# Side-chain replacements in a nanobody against molybdenum cofactor biosynthesis protein D

The target was molybdenum cofactor biosynthesis protein D from *Caldiarchaeum subterraneum*.

Target sequence: MAGGRLKILTKYYAVLRERVGKASEEFELPQGSTVIDFLEKLRQVYGGVLGDLFEGDGLRTGFALALNGESLDRKLWASTRLKDGDVVVVLPPIAGGYLKLGSLTPRWP

Starting nanobody, numbered sequentially along the chain: QLQLVESGGGLVQAGGSMRLSCAASRNDEGFVVGWHRQAPGKQRELVAKIFIKKITYADSVKGRFTISRDNTKNTVYLQMNSLKVEDTAVYYCAAFYLDDLQWYWGQGTQVTVSS

This is the structural model for those sequences.
């Protein structure tokens, strides 16, 4: 565990899936990597097709990030260390609103 | 057009087991997938759902029911063990897709548990 590399799964939805051309992907990152380090790796690999999502050291305002299905506040990205097997998902602004509701509960027809 | 098709329902004796399946007619992964049920005279209630890595169960089914998914087949399963008469309901598959920003429901499958 210590000294090894982390395997981080990401899943792509909506426009991200279209631009990346994949439904999911694993990245390898060094032990001790944070969410910001993951975003930098994503920028390195997909900056050509996702460049307009990246701003500063993170994502454009409005984009959201889920870690293992939980919304992660942007203020915590630089200080949140990843663990082997974590699932990180970048979400467009509309989908971020659904995360804020905590439980995606359908309305009955 | 997306269709969710449930299968596996029917009549079972209390204490028995049953497995429900829900197949989706599209190739992309549902963002939230799950099972709901509606017993006679009651409102629909969540049974189980999968949201990314997070799985949620209703308290009434914890330890007895297991939700799972096979993304290669775009299929969601509900394994129901130690069934009780109180589990009698119409069970509905539901899925939310980010591309559509919309929930989809199956037509439901009847599960009847006899004592």
């Amino acid at each position: 565990m210590a000294g090894g590399r982390l395997k981080i799964l990401t899943k792509y939805y909506a426009v991200l899936r279209e631009r990346v051309g994949k439904a999911s992907e694993e990245f390898e990152l060094p032990q001790g990597s944070t969410v910001i380090d993951f975003l930098e790796k994503l920028r390195q690999v997909y900056g050509g097709v996702l460049g307009d999502l990246f701003e500063g050291d993170g994502l454009r305002t409005g984009f959201a990030l889920a870690l293992n299905g939980e919304s992660l506040d942007r203020k915590l990205w630089a200080s949140t260390r990843l663990k082997d097997g974590d699932v990180v998902v970048v979400l467009p602004p509309i989908a971020g609103g659904y995360l804020k509701l905590g439980s995606l509960t359908p309305r009955w027809p | 057009q997306l269709q969710l098709v449930e299968s596996g329902g029917g009549l079972v004796q209390a204490g028995g087991s049953m497995r429900l399946s829900c197949a989706a007619s599209r190739n992309d992964e549902g963002f939230v997938v799950g099972w709901h049920r509606q017993a006679p005279g009651k409102q629909r209630e969540l049974v189980a759902k999968i949201f990314i890595k997070k799985i949620t169960y209703a308290d009434s089914v914890k330890g007895r029911f297991t939700i799972s998914r096979d993304n290669t087949k775009n299929t969601v399963y509900l394994q129901m063990n130690s069934l009780k008469v109180e589990d009698t309901a119409v069970y509905y598959c539901a899925a939310f897709y980010l591309d559509d920003l919309q929930w989809y429901w199956g037509q439901g499958t009847q599960v009847t548990v006899s004592s």

All structures and effects on binding described here were computed, not measured.

## CDR3 and CDR1

The first variant, L101A, shortened a CDR3 leucine that rested against target I94. The replacement was computed to be neutral, and the starting sequence remained the working design. Alanine only grazed target I94 and Y98, which suggested that the leucine's fuller contact contributed little.

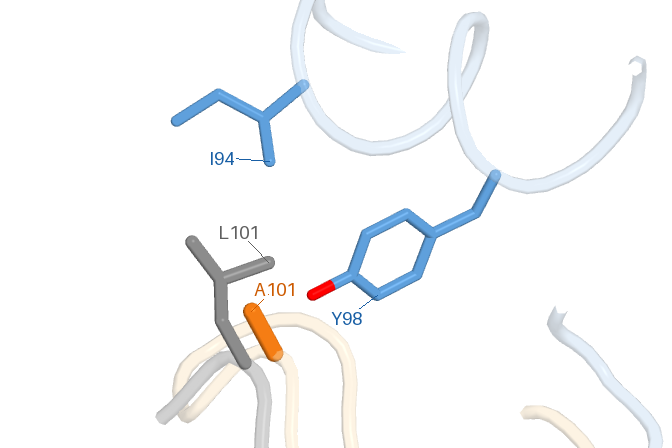
Binder replacement L101A near target I94 and Y98, with the old side chain gray, the new one orange and target residues blue. The close-ups each come from a single predicted structure, whose polar contacts are dashed; the text counts only contacts that most of the models share.

L98Y put an aromatic ring in place of the CDR3 leucine lying against target Y13. It was computed to be unfavorable and was set aside. The variant could not be placed reliably on the target, so a poor fit of the larger, stiffer side chain was only a possible explanation.

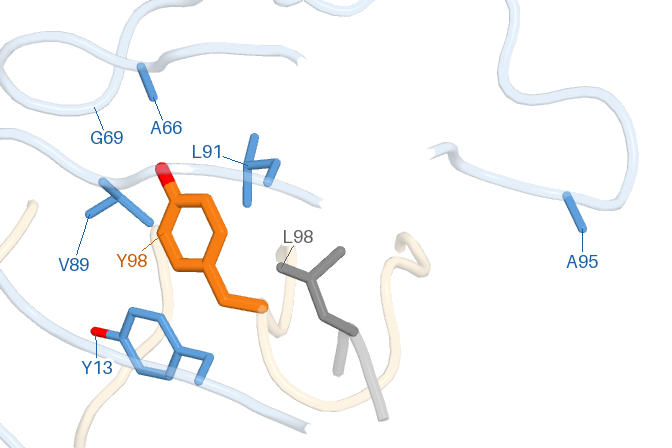
Binder replacement L98Y, with target residues including Y13, V89 and L91.

D28V/G30P/F31L altered CDR1, where D28 brushed target R17, G30 had no stable partner, and F31 met target Y13, L91 and L104. Computed to be strongly favorable, this variant became the working design. V28 now packed against target R17, P30 lightly touched target Y13, and L31 kept only Y13 among the old ring's partners. Elsewhere, binder D99 lost a hydrogen bond to the backbone of target A14, and binder R69 approached the similarly charged target K11. Better packing at position 28 or a loop stiffened by proline may have outweighed these costs, but no single replacement could be credited.

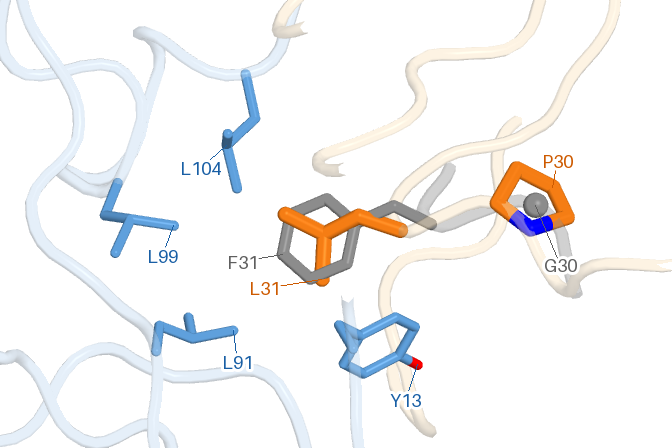
F31L and G30P beside target Y13, L91, L99 and L104.

V33M lengthened a CDR1 residue that had no persistent contact with the target. The change was computed to be strongly unfavorable, so valine stayed. Methionine made no lasting contact either, but the binder shifted. Its K49 gained a salt bridge to target E70 and a hydrogen bond to the backbone of target G69, and its F51 reached target N68. Meanwhile, binder V28, E29 and I52 lost their packing against target R17, K11 and G69, respectively. The longer side chain probably acted indirectly, by disturbing how the loops were presented.

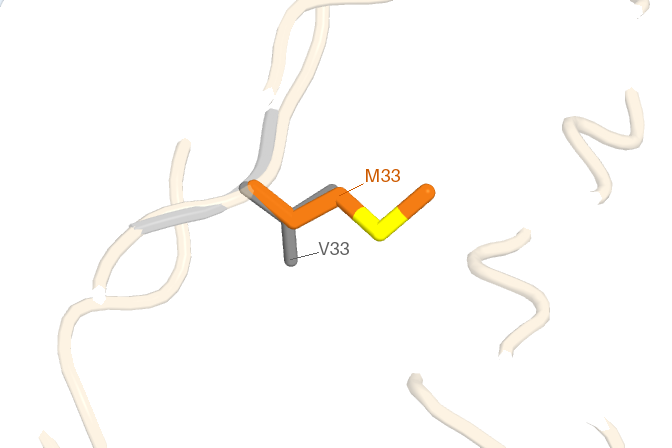
V33M, with the earlier binder superimposed on the new pose and no target residue near enough to draw.

## CDR3 and neighbouring positions

In the working design, binder D99 formed a salt bridge with target R17. Replacing it with tyrosine, D99Y, was computed to be strongly unfavorable and was not carried forward. No dependable pose emerged, although losing the charge pair and adding bulk were both plausible causes.

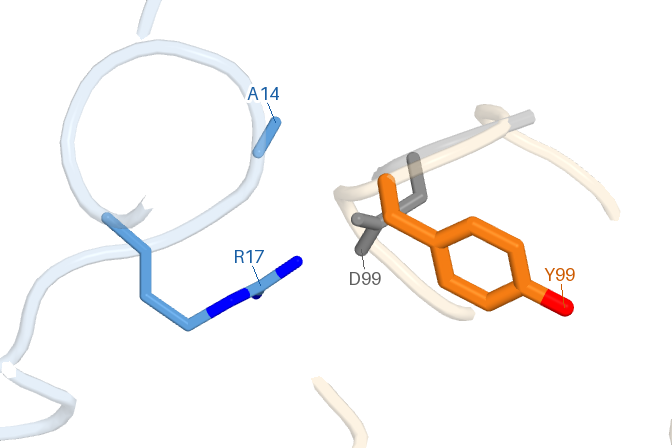
D99Y superimposed on the earlier design's pose, beside target A14 and R17.

W103F reduced the size of a CDR3 ring that lay along target L104, T105 and P106. The computed effect was neutral, and tryptophan was retained. Phenylalanine contacted target Y98, P106, R107 and W108, while binder V28 and H36 lost their packing against target R17 and P106, respectively. This target loop appeared able to accommodate either aromatic residue.

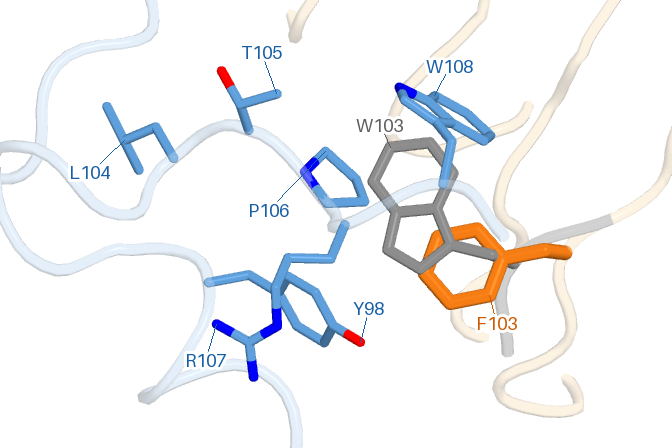
W103F with target Y98 and the stretch from L104 to W108.

V32Y/L98Y/W103F combined two earlier replacements with one at V32, which touched target L104. Binder L98 at this stage contacted target Y13, P92 and I94, and W103 spanned target L104 to P106. The combination was computed to be strongly unfavorable and was dropped. Binder Y32 met target P106, F103 kept the tryptophan's partners, and binder Y98 added target L91 and a hydrogen bond to the backbone of target P92. These richer contacts did not explain the result. Since W103F alone had been neutral, one or both tyrosines were the likelier cause.

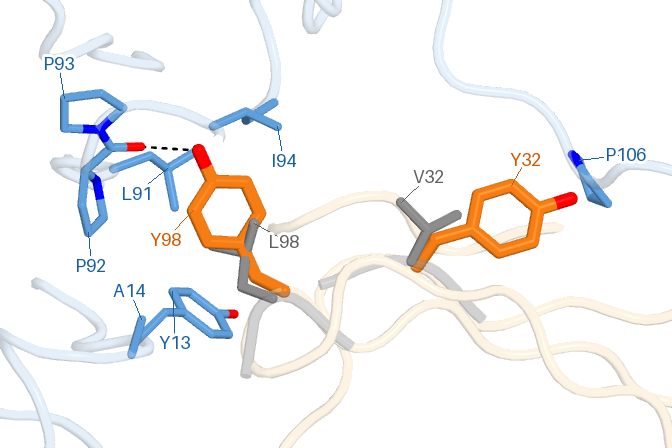
Binder replacements L98Y and V32Y among target residues including Y13, L91, P92, I94 and P106.

K49V/I52D/L98K removed a lysine that skimmed target L104 and T105 and put charges at two hydrophobic positions. Binder I52 had packed against target G69, V87 and V89, and L98 against target Y13, P92 and I94. This variant was also computed to be strongly unfavorable, leaving the working design unchanged. Its placement was too uncertain for contacts to be assigned. The cost of stripping water from charged groups on nonpolar surfaces was a reasonable explanation, though the replacements were not separated.

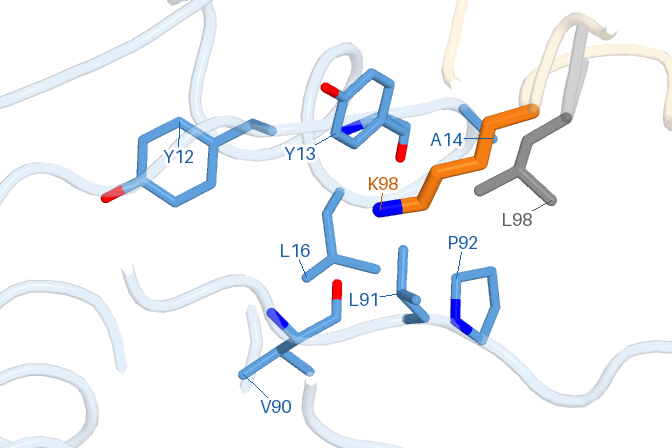
L98K overlaid on the earlier design's pose, near target Y13, A14, L91 and P92.

## CDR2 and the region around target R17

K53V replaced a CDR2 lysine that lay against target N68 and V87 and donated a hydrogen bond to the backbone of target G85. The replacement was computed to be strongly favorable and entered the working design. Valine preserved both packing contacts without that bond, and binder E29 gained a hydrogen bond to target Y13. A compact side chain may have supplied the useful packing without the cost of immobilizing and partly burying a lysine.

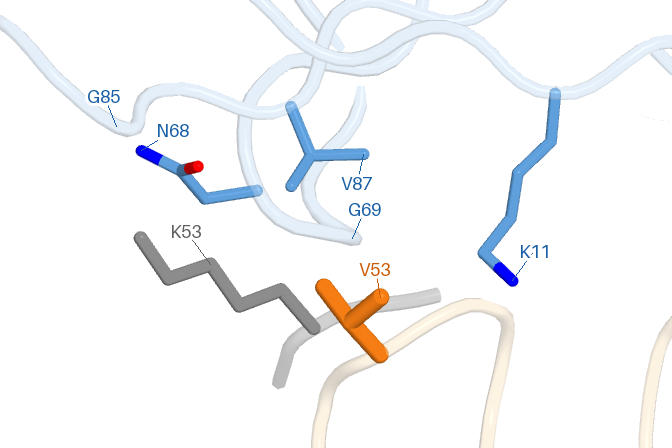
K53V with target K11, N68, G69, G85 and V87.

V28D/I52S/K54N changed residues that contacted target R17 (V28), target G69 and V89 (I52), and target E70 (K54, through packing and a salt bridge). Together the replacements were computed to be strongly unfavorable, and none was kept. The modelling did not settle on a binding mode. Loss of nonpolar packing and of the charge pair could each have contributed.

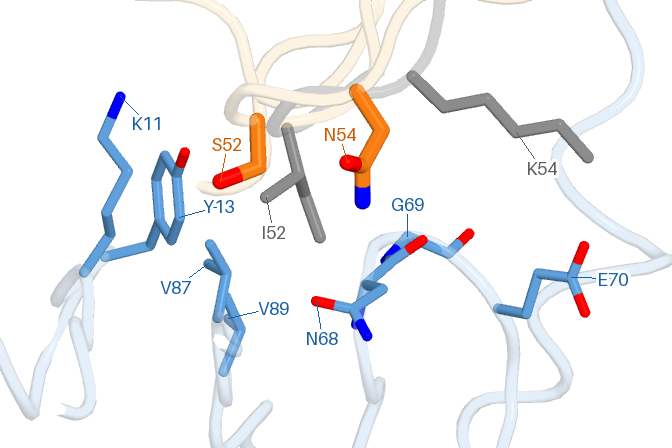
I52S and K54N, with target residues including G69, E70, V87 and V89.

Back in CDR3, L98D placed a carboxylate where leucine touched target Y13 and P92. It was computed to be strongly unfavorable, and leucine remained. Aspartate contacted target Y13 and A14, hydrogen-bonded to the latter's backbone and formed a salt bridge with target R17. Binder D99, however, lost its own bridge to that arginine, along with its proximity to the negative target E18. The variant thus seemed to exchange one salt bridge for another while giving up hydrophobic packing.

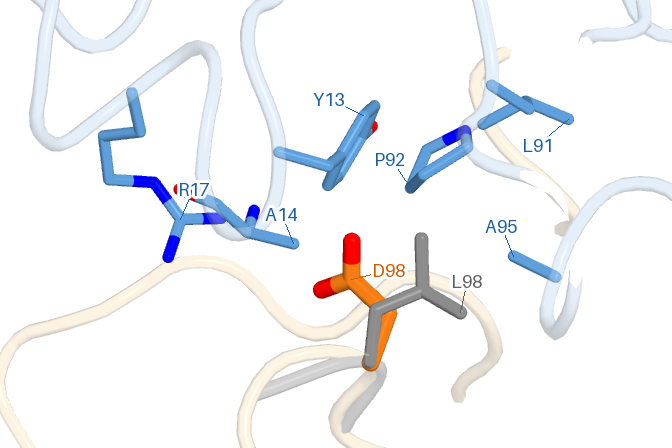
L98D near target Y13, A14, R17 and P92.

F51V removed a CDR2 ring that leaned on target G69. Computed to be favorable, it was adopted into the working design. Valine packed against the target's L101, which binder L31 now also reached. The smaller side chain may have allowed the two surfaces to settle together more easily.

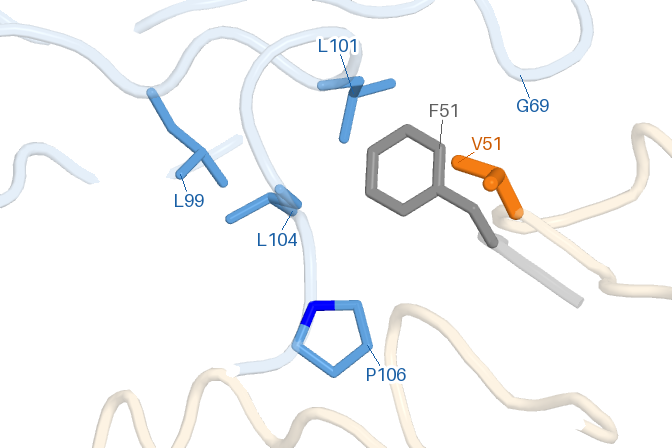
F51V with target G69, L99, L101, L104 and P106.

## Loop contacts around target K11, Y13 and G69

E29H/I52V/V53I replaced a glutamate that packed and formed a salt bridge with target K11 and hydrogen-bonded to target Y13. It also exchanged the side chains of I52, against target G69 and V89, and V53, against target N68 and V87. The set was computed to be unfavorable and was not adopted. H29 made only glancing contacts with target Y13, R17 and A23, V52 no longer reached target V89, and I53 kept the valine's partners. Binder L31 gained target L91, but V28 and D99 lost their interactions with target R17. Either the missing salt bridges or the reduced packing could have been responsible.

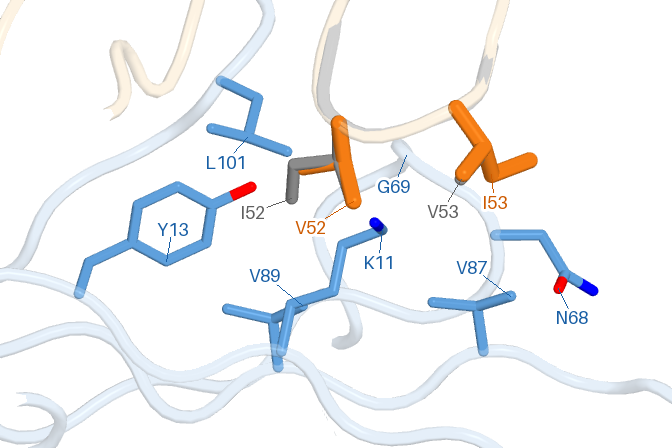
I52V and V53I beside target N68, G69, V87 and V89.

E29D shortened the same partner of target K11 and Y13 while preserving its charge. Here the computed effect was neutral, and glutamate stayed. Aspartate held the salt bridge but lost the packing and the hydrogen bond, while binder H36 gained contact with target W108. Charge therefore appeared to matter more than length.

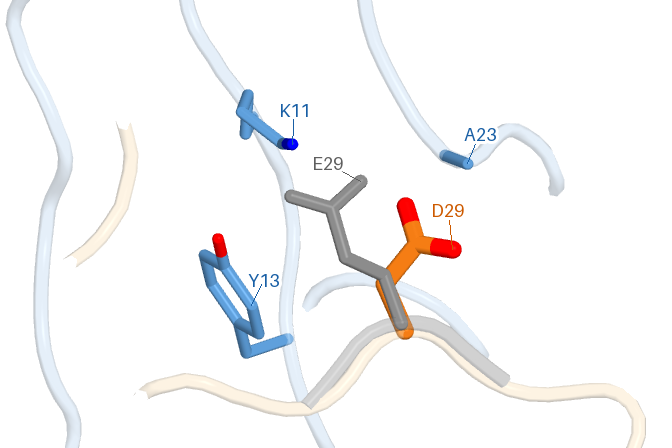
E29D with target K11, Y13 and A23.

V51Q introduced a polar side chain where valine touched target L101. The variant was computed to be neutral and did not displace the working design. Glutamine traded that contact for a hydrogen bond to the backbone of target G69. Because two such different residues served about equally, the earlier gain at position 51 probably owed more to removing phenylalanine than to any contact peculiar to valine.

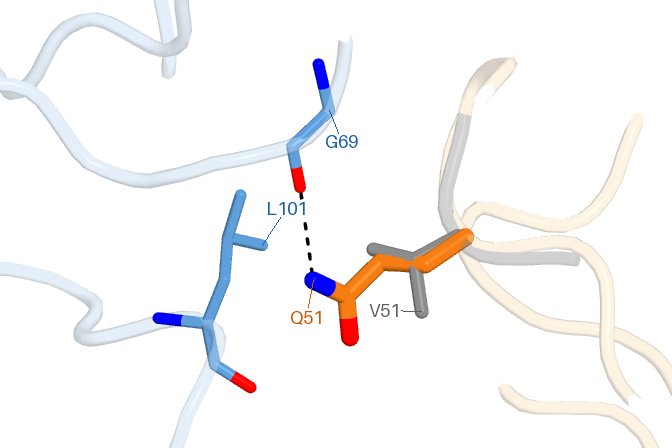
V51Q with target G69 and L101.

L98M exchanged the leucine against target Y13 and P92 for an unbranched nonpolar residue. This too was computed to be neutral, and leucine was kept. Methionine maintained both contacts and reached target L99, while binder E29 lost its hydrogen bond to target Y13. Set beside tyrosine and aspartate, it suggested that the site suited a pliable hydrophobic side chain of moderate size.

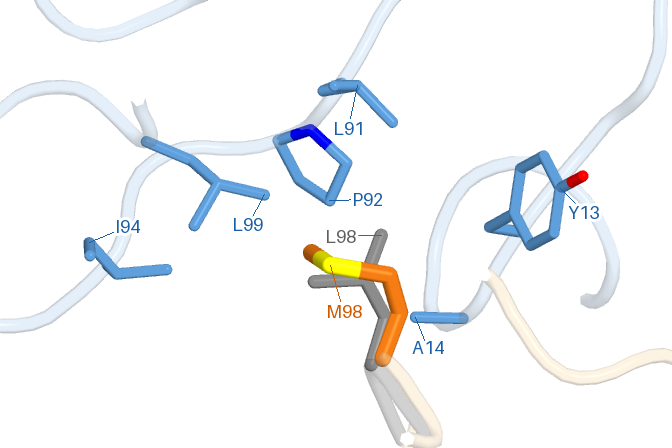
L98M among target residues including Y13, P92, I94 and L99.

## The interface as a whole

The best design of the series carried D28V/G30P/F31L/F51V/K53V. Relative to the start, it was computed to be strongly favorable, and its interface was predicted with confidence.

Final sequence: QLQLVESGGGLVQAGGSMRLSCAASRNVEPLVVGWHRQAPGKQRELVAKIVIVKITYADSVKGRFTISRDNTKNTVYLQMNSLKVEDTAVYYCAAFYLDDLQWYWGQGTQVTVSS

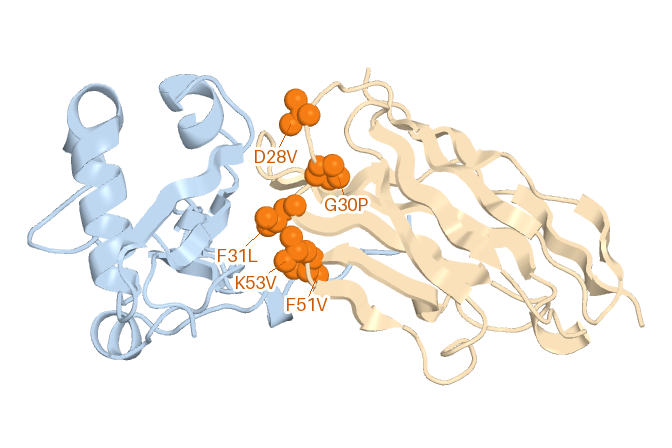
The final complex, with the target pale blue, the binder pale orange and side chains that differ from the start as orange spheres.

The predictions favored modestly sized nonpolar side chains across much of the interface. Binder position 98 was best served by leucine or methionine against target Y13 and P92. In CDR2, the preferred arrangement had isoleucine at 52 reaching target V89, valine at 53 against target N68 and V87, and valine or glutamine at 51. In CDR1, V28, P30 and L31 were supported as a group, facing target R17 and Y13. Binder position 103 accepted tryptophan or phenylalanine beside target P106, and binder position 101 tolerated alanine.

The best-ranked designs also retained salt bridges from an acidic residue at binder position 29 to target K11, from K54 to target E70, and from D99 to target R17, although only the last of these charges was removed in isolation. The predictions argued against tyrosine or aspartate at binder position 98, tyrosine at 99, methionine at 33, phenylalanine at 51 and lysine at 53, and, on the evidence of combinations alone, against polar residues at 52. Added hydrogen bonds or salt bridges did not improve predicted binding when they came at the expense of existing packing.